Side-chain replacements in a nanobody against an XkdN-like protein

The target is an XkdN-like protein from Bacillales: MSKRLTVTDLLKEKEKYVMKDNVTEELYIERLDATITIQKPSRSLVLEAHGIEEEGGSDIFLIYNSVTEPNLKDAELQKAFDCKEPTDIVEKVFSPGEIVTIAQYGLSLAGYSDSVKRVKDLKN

The starting nanobody, numbered sequentially rather than by an antibody scheme: EVQLVESGGGLVQAGESLRLSCAASGSTDNVKLSGWYRQPPGKQREGVAAIVFIDLELYAESVKGRFAISKANAKNTVYLQMNSLRPEDTAVYYCKVQIGPKSYWGQGTQVTVSS

In silico complex, binder last:
């Protein structure tokens, strides 16, 4: 049985109920034996990324703008990998299969905490 | 092999409605994103609305409350209901579907809204 959310609940556990600005997730990349951090992409970022016509470009753009660790925008990193365009770094660091999977998790994260249901629609 | 066919575009007056359809042929299992993009005259293509996975609906701020995206999975068709149309909605509207790493685009349908 769900409980009613009360003013007392909100005041008592403010940190629990305050909406967080940056939802993140850590992903383990087996080939690299390392973790990366992605942050929840905004809905406008998802729409922008998926307007890219180049094959694979949607996933690459999403990753470039959602991964916060490592910092893919680092200028020294960009030069070391000889990037002509900033997003080139994505394909230079990650394999094609990894790109698909990372982007999938990014899209899943974009929908985080959107579940709202009417009480009459719940199963008994 | 997936083909997308848009329909429902045309010339309408401001305040009127149009419904765009995008019918997909071929295998459409595991659709990642279905959406509508538009290119206004002299401008870059911009996102209008999308459904990510099953039910995450995204809208550009300029169309929220006026446009509604939906899909009929049994028909492999994505719809864009466009209400309260304005002259600035004039554009070529493109359907997009992403399945796995591959993206498919329709050829576009013209929507022209006169004042």
């Amino acid at each position: 049985m769900s409980k009613r959310l009360t003013v007392t609940d909100l005041l008592k556990e403010k940190e629990k109920y305050v909406m967080k600005d940056n939802v993140t997730e850590e992903l383990y990349i087996e080939r690299l034996d390392a973790t990366i951090t992605i942050q929840k992409p905004s809905r406008s970022l998802v729409l922008e990324a998926h307007g890219i016509e180049e094959e694979g470009g949607s996933d690459i753009f999403l990753i470039y703008n959602s991964v916060t660790e490592p910092n893919l925008k680092d200028a020294e990193l960009q030069k070391a990998f000889d990037c002509k365009e900033p997003t080139d770094i994505v394909e230079k660091v990650f394999s094609p299969g990894e790109i698909v999977t990372i982007a999938q998790y990014g899209l899943s994260l974009a929908g985080y905490s959107d579940s709202v249901k009417r009480v009459k629609d719940l199963k008994n | 092999e997936v083909q997308l066919v848009e329909s429902g575009g045309g010339l309408v007056q401001a305040g009127e409605s149009l419904r765009l359809s995008c019918a997909a042929s071929g295998s459409t299992d595991n659709v990642k994103l279905s959406g509508w993009y538009r290119q206004p005259p002299g401008k870059q293509r911009e996102g209008v609305a999308a459904i990510v996975f099953i039910d995450l609906e995204l809208y550009a701020e300029s169309v929220k409350g006026r446009f509604a995206i939906s899909k009929a999975n049994a028909k492999n068709t994505v719809y864009l209901q466009m209400n309260s149309l304005r002259p600035e909605d004039t554009a070529v509207y493109y359907c997009k579907v992403q399945i796995g790493p591959k993206s498919y685009w329709g050829q576009g349908t013209q929507v022209t809204v006169s004042s």

All structures and binding effects described here are computed, not measured.

The first step is F53T/L56W/K96L. In the binder's CDR2, F53 rests against target Q104, L107 and S108, and L56 against target A110 and G111. In CDR3, K96 lies along target H50 and hydrogen-bonds to its backbone and to target S58. The predicted verdict is a severely impaired binder. The variant cannot be placed reliably, so no single replacement can be blamed, though losing both an aromatic ring and the lysine's hydrogen bonds is plausibly costly. The starting design remains the baseline.

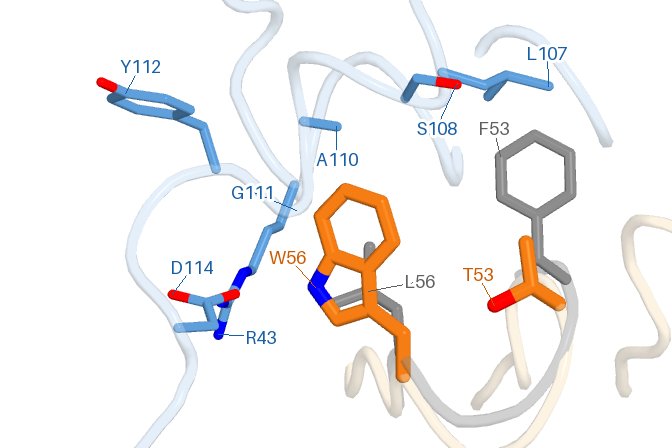
L56W and F53T near target L107, S108, A110 and G111, with the variant laid onto the earlier pose, old side chains gray, new ones orange and target residues blue. Dashes in these pictures mark polar contacts in a single prediction; only those that persist from model to model count as bonds in the text.

The next step, S103R, replaces a CDR3 serine that just grazes target S58. The computed call is binding greatly weakened relative to the baseline. No dependable pose emerges. Perhaps a long, charged arginine is hard to accommodate here, and the serine stays.

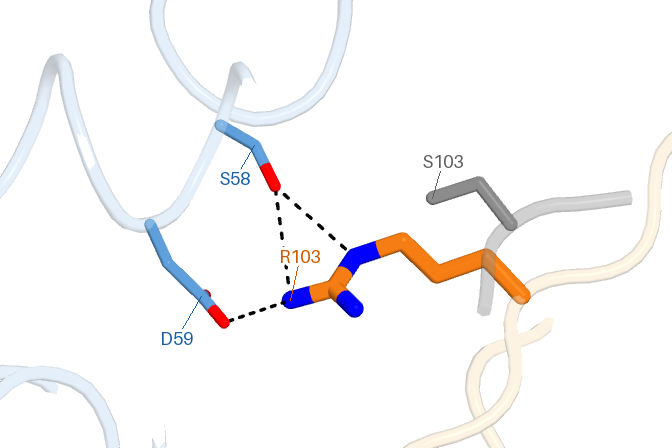
S103R beside target S58 and D59.

F53W on its own enlarges the CDR2 ring that covers target Q104, L107 and S108. This variant is expected to bind far less tightly than the baseline. Its placement is too uncertain to read contacts from, but the bulkier indole may fit this stretch of helix poorly.

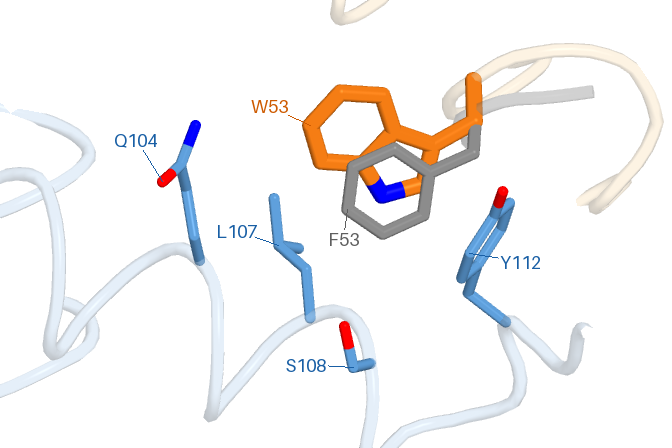
F53W with target Q104, L107, S108 and Y112.

L58I changes a CDR2 leucine seated against R43, V46 and L47 on another target helix. The takeaway is that predicted binding improves. Isoleucine keeps the same partners, while binder Y37 gains a hydrogen bond to the backbone of target G51 and binder P101 meets target V100. Moving the branch closer to the backbone probably lets the surfaces settle together while keeping the contact hydrophobic. L58I joins the baseline.

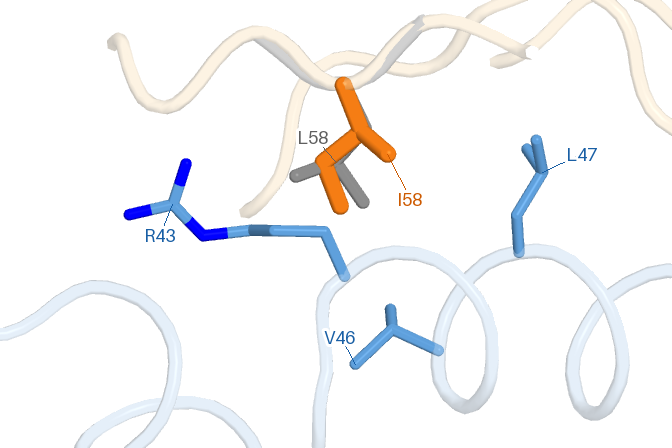
L58I against target R43, V46 and L47.

V52T/I58L/P101S restores that leucine and puts hydroxyls at two nonpolar binder positions: V52, which touches target L107, and P101, which touches target V100. The modelled verdict is an impaired binder. T52 has no lasting contact, L58 misses target L47, and S101 only skims the surface. New contacts elsewhere, including a hydrogen bond from binder K32 to the backbone of target V100, apparently do not repay the lost hydrophobic packing.

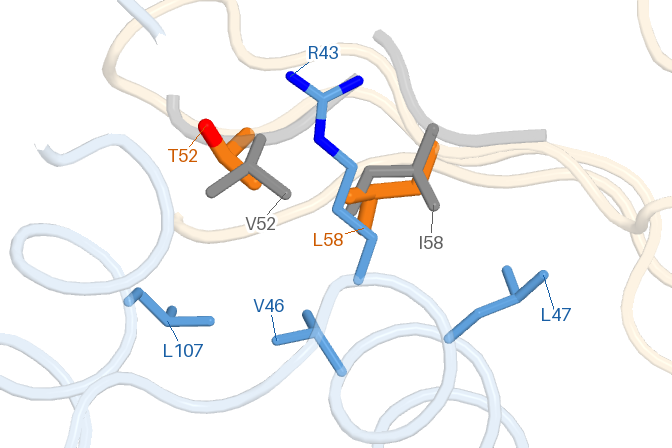
I58L and V52T with target R43, V46, L47 and L107.

In L56I/K102D/S103G, the binder's L56 starts out against target R43, A110 and G111, while K102 brushes target E55 and S103 brushes target E55 and S58. The call is weaker predicted binding than the baseline. I56 trades the leucine's partners for target Y112, D102 puts a negative charge near target E55, and G103 makes no steady contact. Either the shifted packing or the repulsion could be responsible.

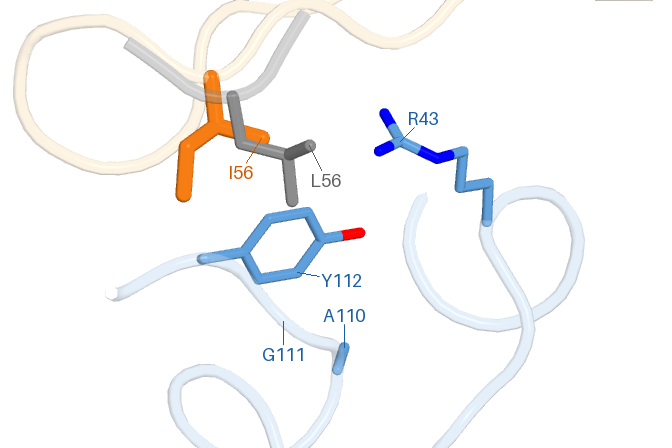
L56I among target R43, A110, G111 and Y112.

F53W/I58Q/Y59W alters CDR2 where F53 meets target Q104, L107 and S108, I58 meets target R43, V46 and L47, and Y59 just reaches target L47. By prediction, the variant should bind much less tightly than the baseline. It finds no convincing pose. A larger ring at 53 and a polar amide at 58 are both suspects, but this step cannot separate the replacements.

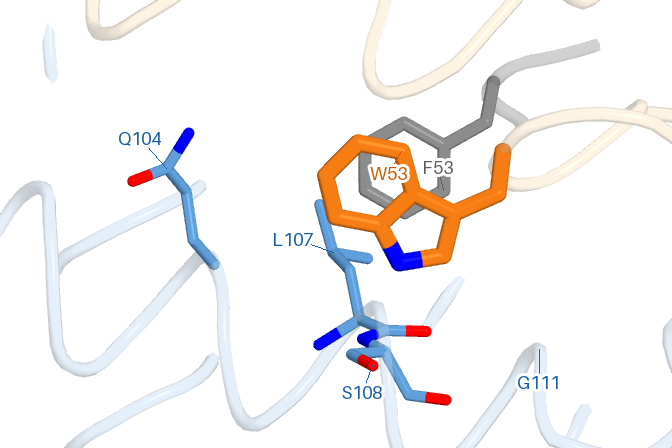
F53W near target Q104, L107, S108 and G111.

L33M lengthens a CDR1 side chain that leans on target H50. Here the takeaway is that computed binding deteriorates. Methionine keeps that contact and also reaches target V46 and L107, but the binder's Y37 and Q98 lose hydrogen bonds to target H50. The extra reach may come at the price of disturbing the fit around the histidine.

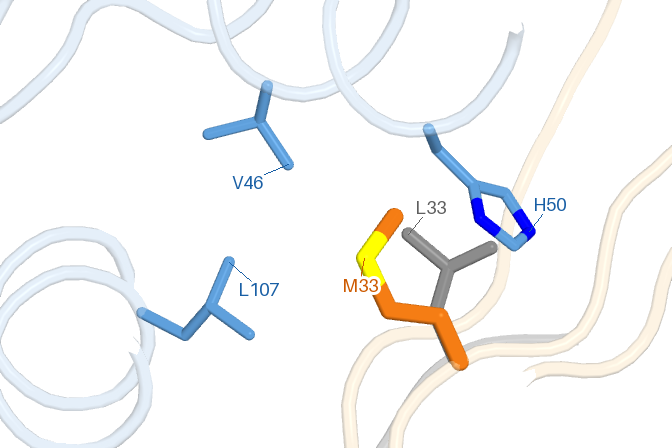
L33M with target V46, H50 and L107.

F53W now comes alone on the baseline carrying I58, where the phenylalanine still covers target Q104, L107 and S108. The predicted verdict is an impaired binder. This time there is a pose to inspect, and of those partners the tryptophan retains only L107. That supports the idea that the smaller ring lies better along this helix.

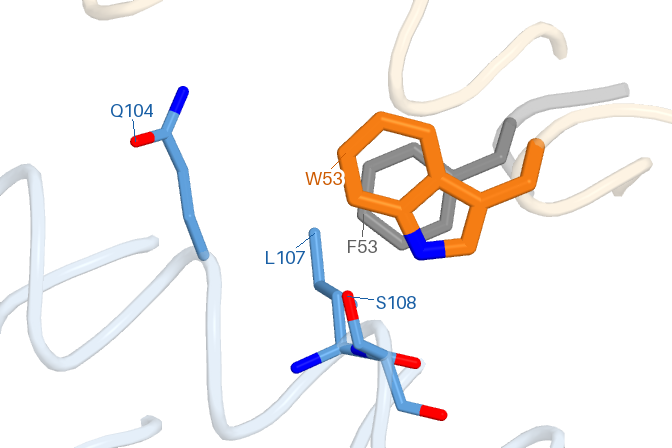
F53W beside target Q104, L107 and S108.

V31T/I54D/P101A makes a replacement in each CDR. The binder's V31 and I54 have no persistent contact with the target, and P101 sits against target V100. The computed call is improved binding relative to the baseline. T31 and D54 remain out of contact, and A101 only grazes target E55, G56, D59 and V100, so the contacts do not explain the gain. All three replacements are carried forward, with none individually credited.

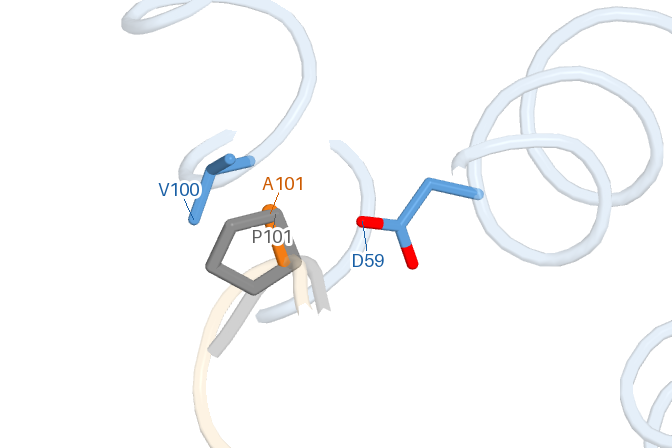
P101A near target D59 and V100.

I58F/G100N/K102N puts a ring where the binder's I58 meets target R43, V46 and L47. It also replaces G100 and K102 in CDR3, which lightly touch target D59 and E55 respectively. The variant is expected to hold the target far less tightly than the baseline. With no trustworthy pose, I can only suggest that phenylalanine crowds the helix or that the loop needs glycine's flexibility.

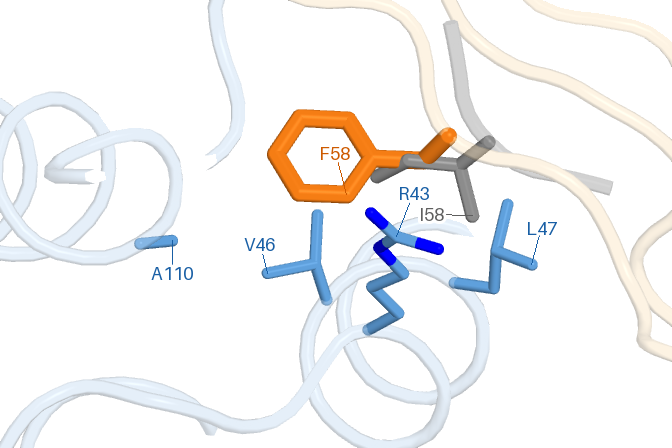
I58F with target R43, V46, L47 and A110.

L33T puts a short, polar side chain in place of the binder leucine resting on target H50. The takeaway is a steep fall in predicted binding. Threonine still touches the histidine, but binder Y37 and Q98 lose their hydrogen bonds to it, as they did with methionine. Leucine's shape seems to suit this spot, and threonine's smaller nonpolar surface may account for the larger penalty.

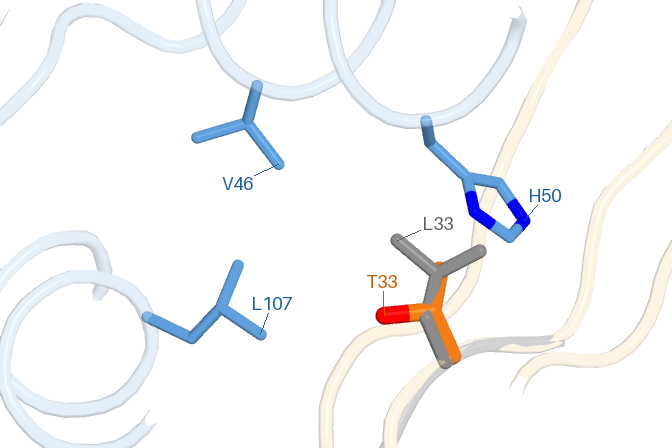
L33T with target V46, H50 and L107.

K102S removes a CDR3 positive charge that has only a glancing contact with target E55. The modelled verdict is an equivalent binder. Serine makes the same faint contact, suggesting that the lysine gains little from the nearby acid. The baseline keeps K102.

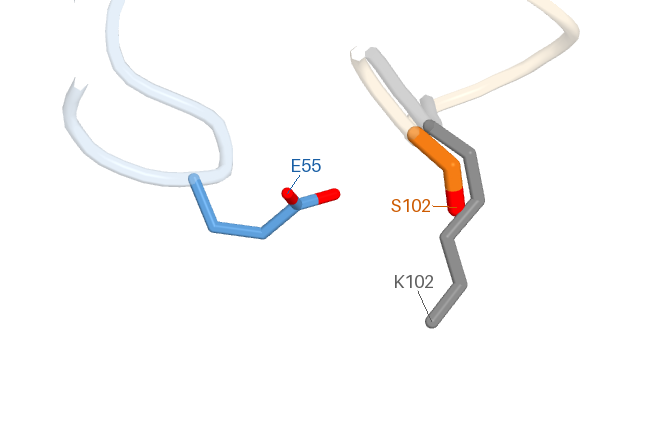
K102S beside target E55.

K32R changes the CDR1 lysine that forms a salt bridge with target D59 and lies against target L107. The call is stronger predicted binding than the baseline. Arginine preserves both interactions and adds contact with target Q104, probably because its broad guanidinium can pair with the acid while covering more of the helix. Binder K96 gains a hydrogen bond to target H50, binder Q98 exchanges its own for packing against that histidine, and binder A101 settles onto target V100. Losing that Q98 bond is therefore unlikely to be the whole explanation for earlier setbacks. K32R enters the baseline.

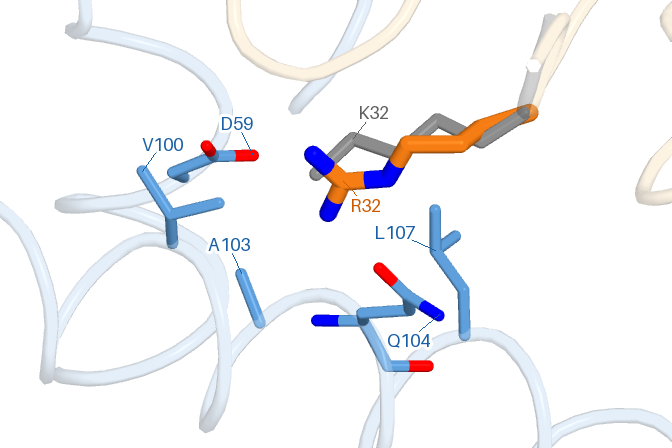
K32R among target D59, V100, Q104 and L107.

Y59L replaces the CDR2 tyrosine at the edge of target L47. By prediction, this variant should bind about as well as the baseline. Leucine makes no steady contact, and a new hydrogen bond from binder R32 to the backbone of target V100 brings no evident benefit. The ring appears to contribute little, and the baseline is unchanged.

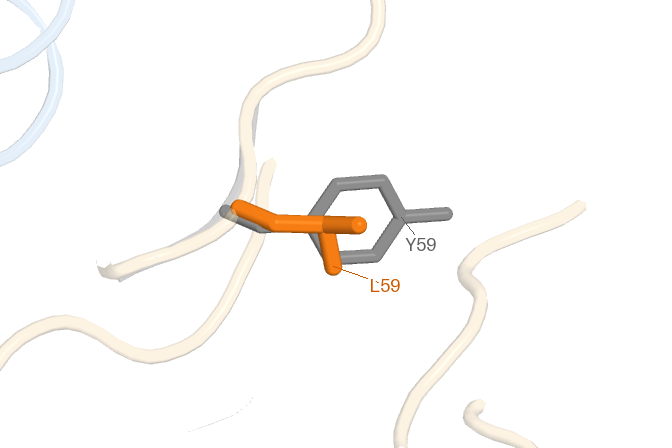
Y59L, with no target residue close enough to be drawn.

R32K/L33I/I58Y changes the binder's R32, which engages target D59, Q104 and L107, along with L33 on target H50 and I58 on target R43, V46 and L47. The takeaway is that modelled binding deteriorates sharply. The complex is too uncertain to interpret. Returning to lysine undoes an earlier gain, and altered branching at 33 or a bulky ring at 58 may add to the cost.

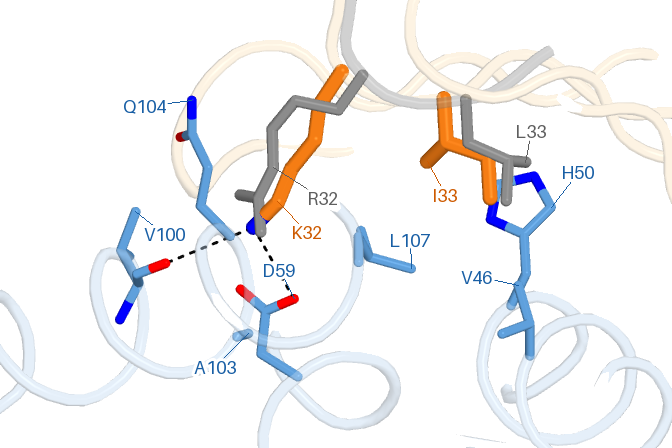
R32K and L33I with target H50, D59, Q104 and L107.

L56K/I58N/S103G replaces the binder's L56, next to target A110 and G111, its I58, against target R43, V46 and L47, and its S103, just within reach of target S58. The computed verdict is a badly impaired binder. K56 brings a positive charge close to target R43, and N58 loses target V46 and L47. Both now engage target Y112, as do binder V52 and F53. CDR2 seems to have shifted, plausibly through repulsion and the loss of its hydrophobic footing.

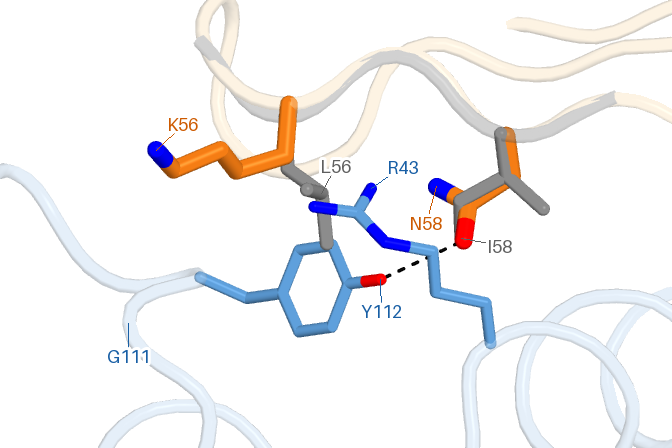
L56K and I58N near target R43, G111 and Y112, with the old binder laid onto the new pose.

Q98W replaces the CDR3 glutamine that lies against target H50 and hydrogen-bonds to target D59. The predicted call is binding much weakened relative to the baseline. No reliable pose results. A rigid indole is probably too large for this polar site and a poor substitute for the amide.

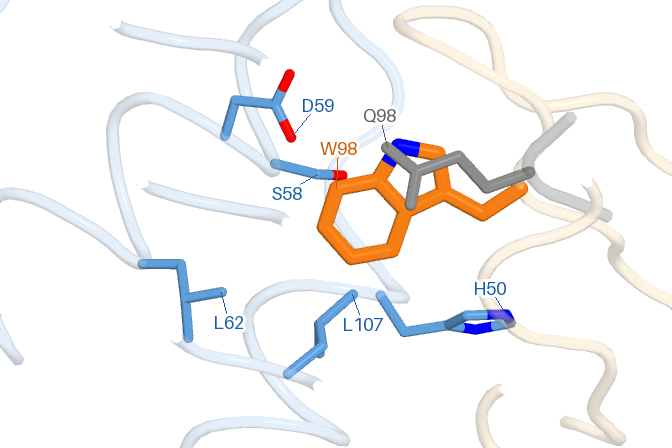
Q98W among target H50, S58, D59, L62 and L107.

Y59D puts an acid in place of the binder tyrosine that skims target L47. The variant is expected to bind about as tightly as the baseline. Aspartate keeps the marginal contact, and binder R32 again gains a hydrogen bond to the backbone of target V100. Since aromatic, aliphatic and acidic side chains fare alike, this position looks peripheral. Y59 stays.

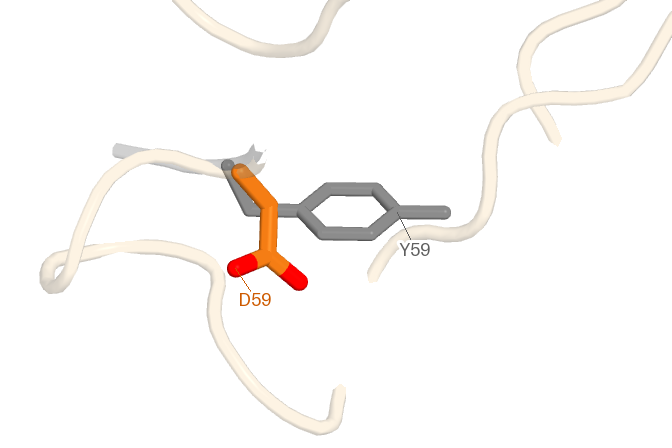
Y59D, with no target residue near enough to show.

The best design is V31T/K32R/I54D/L58I/P101A, which has a confidently modelled interface and is predicted to bind far better than the start: EVQLVESGGGLVQAGESLRLSCAASGSTDNTRLSGWYRQPPGKQREGVAAIVFDDLEIYAESVKGRFAISKANAKNTVYLQMNSLRPEDTAVYYCKVQIGAKSYWGQGTQVTVSS

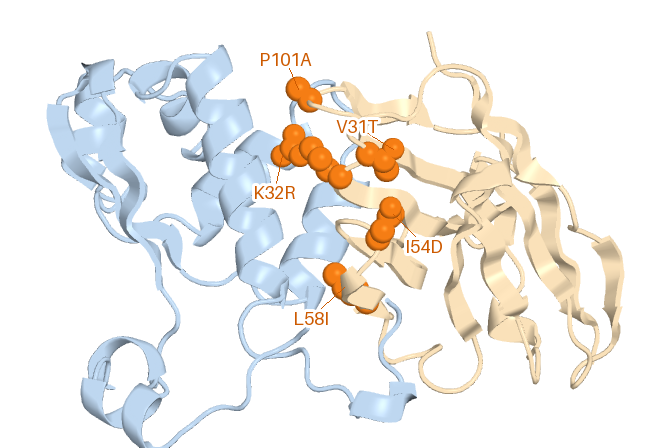
The whole final complex, with the target pale blue, the binder pale orange and side chains that differ from the start as orange spheres.

The predictions favor a binder that combines polar contacts at target H50 and D59 with closely fitted hydrophobic side chains on the neighboring helices. At binder position 32, arginine is preferred to lysine for the salt bridge to target D59. The binder's L33, K96 and Q98 surround target H50, with leucine supplying nonpolar surface and the other two supplying hydrogen bonds. In CDR2, the favored residues are isoleucine at 58 against target R43, V46 and L47, and phenylalanine at 53 against target L107 and S108. Binder V52 and L56 extend that hydrophobic surface, though they are only ever replaced in combinations. In the framework, Y37 holds target L47, H50 and G51, R45 pairs with target E53, and W105 touches target G51, but no alternatives to these are tried.

Binder positions 59 and 102 appear more forgiving, and V31T/I54D/P101A is favored as a group. The predictions argue against tryptophan at binder positions 53 or 98, arginine at 103, and methionine or threonine at 33. Less directly, the combined steps warn against polar or aromatic residues at 58 and against like charges beside target R43 or E55.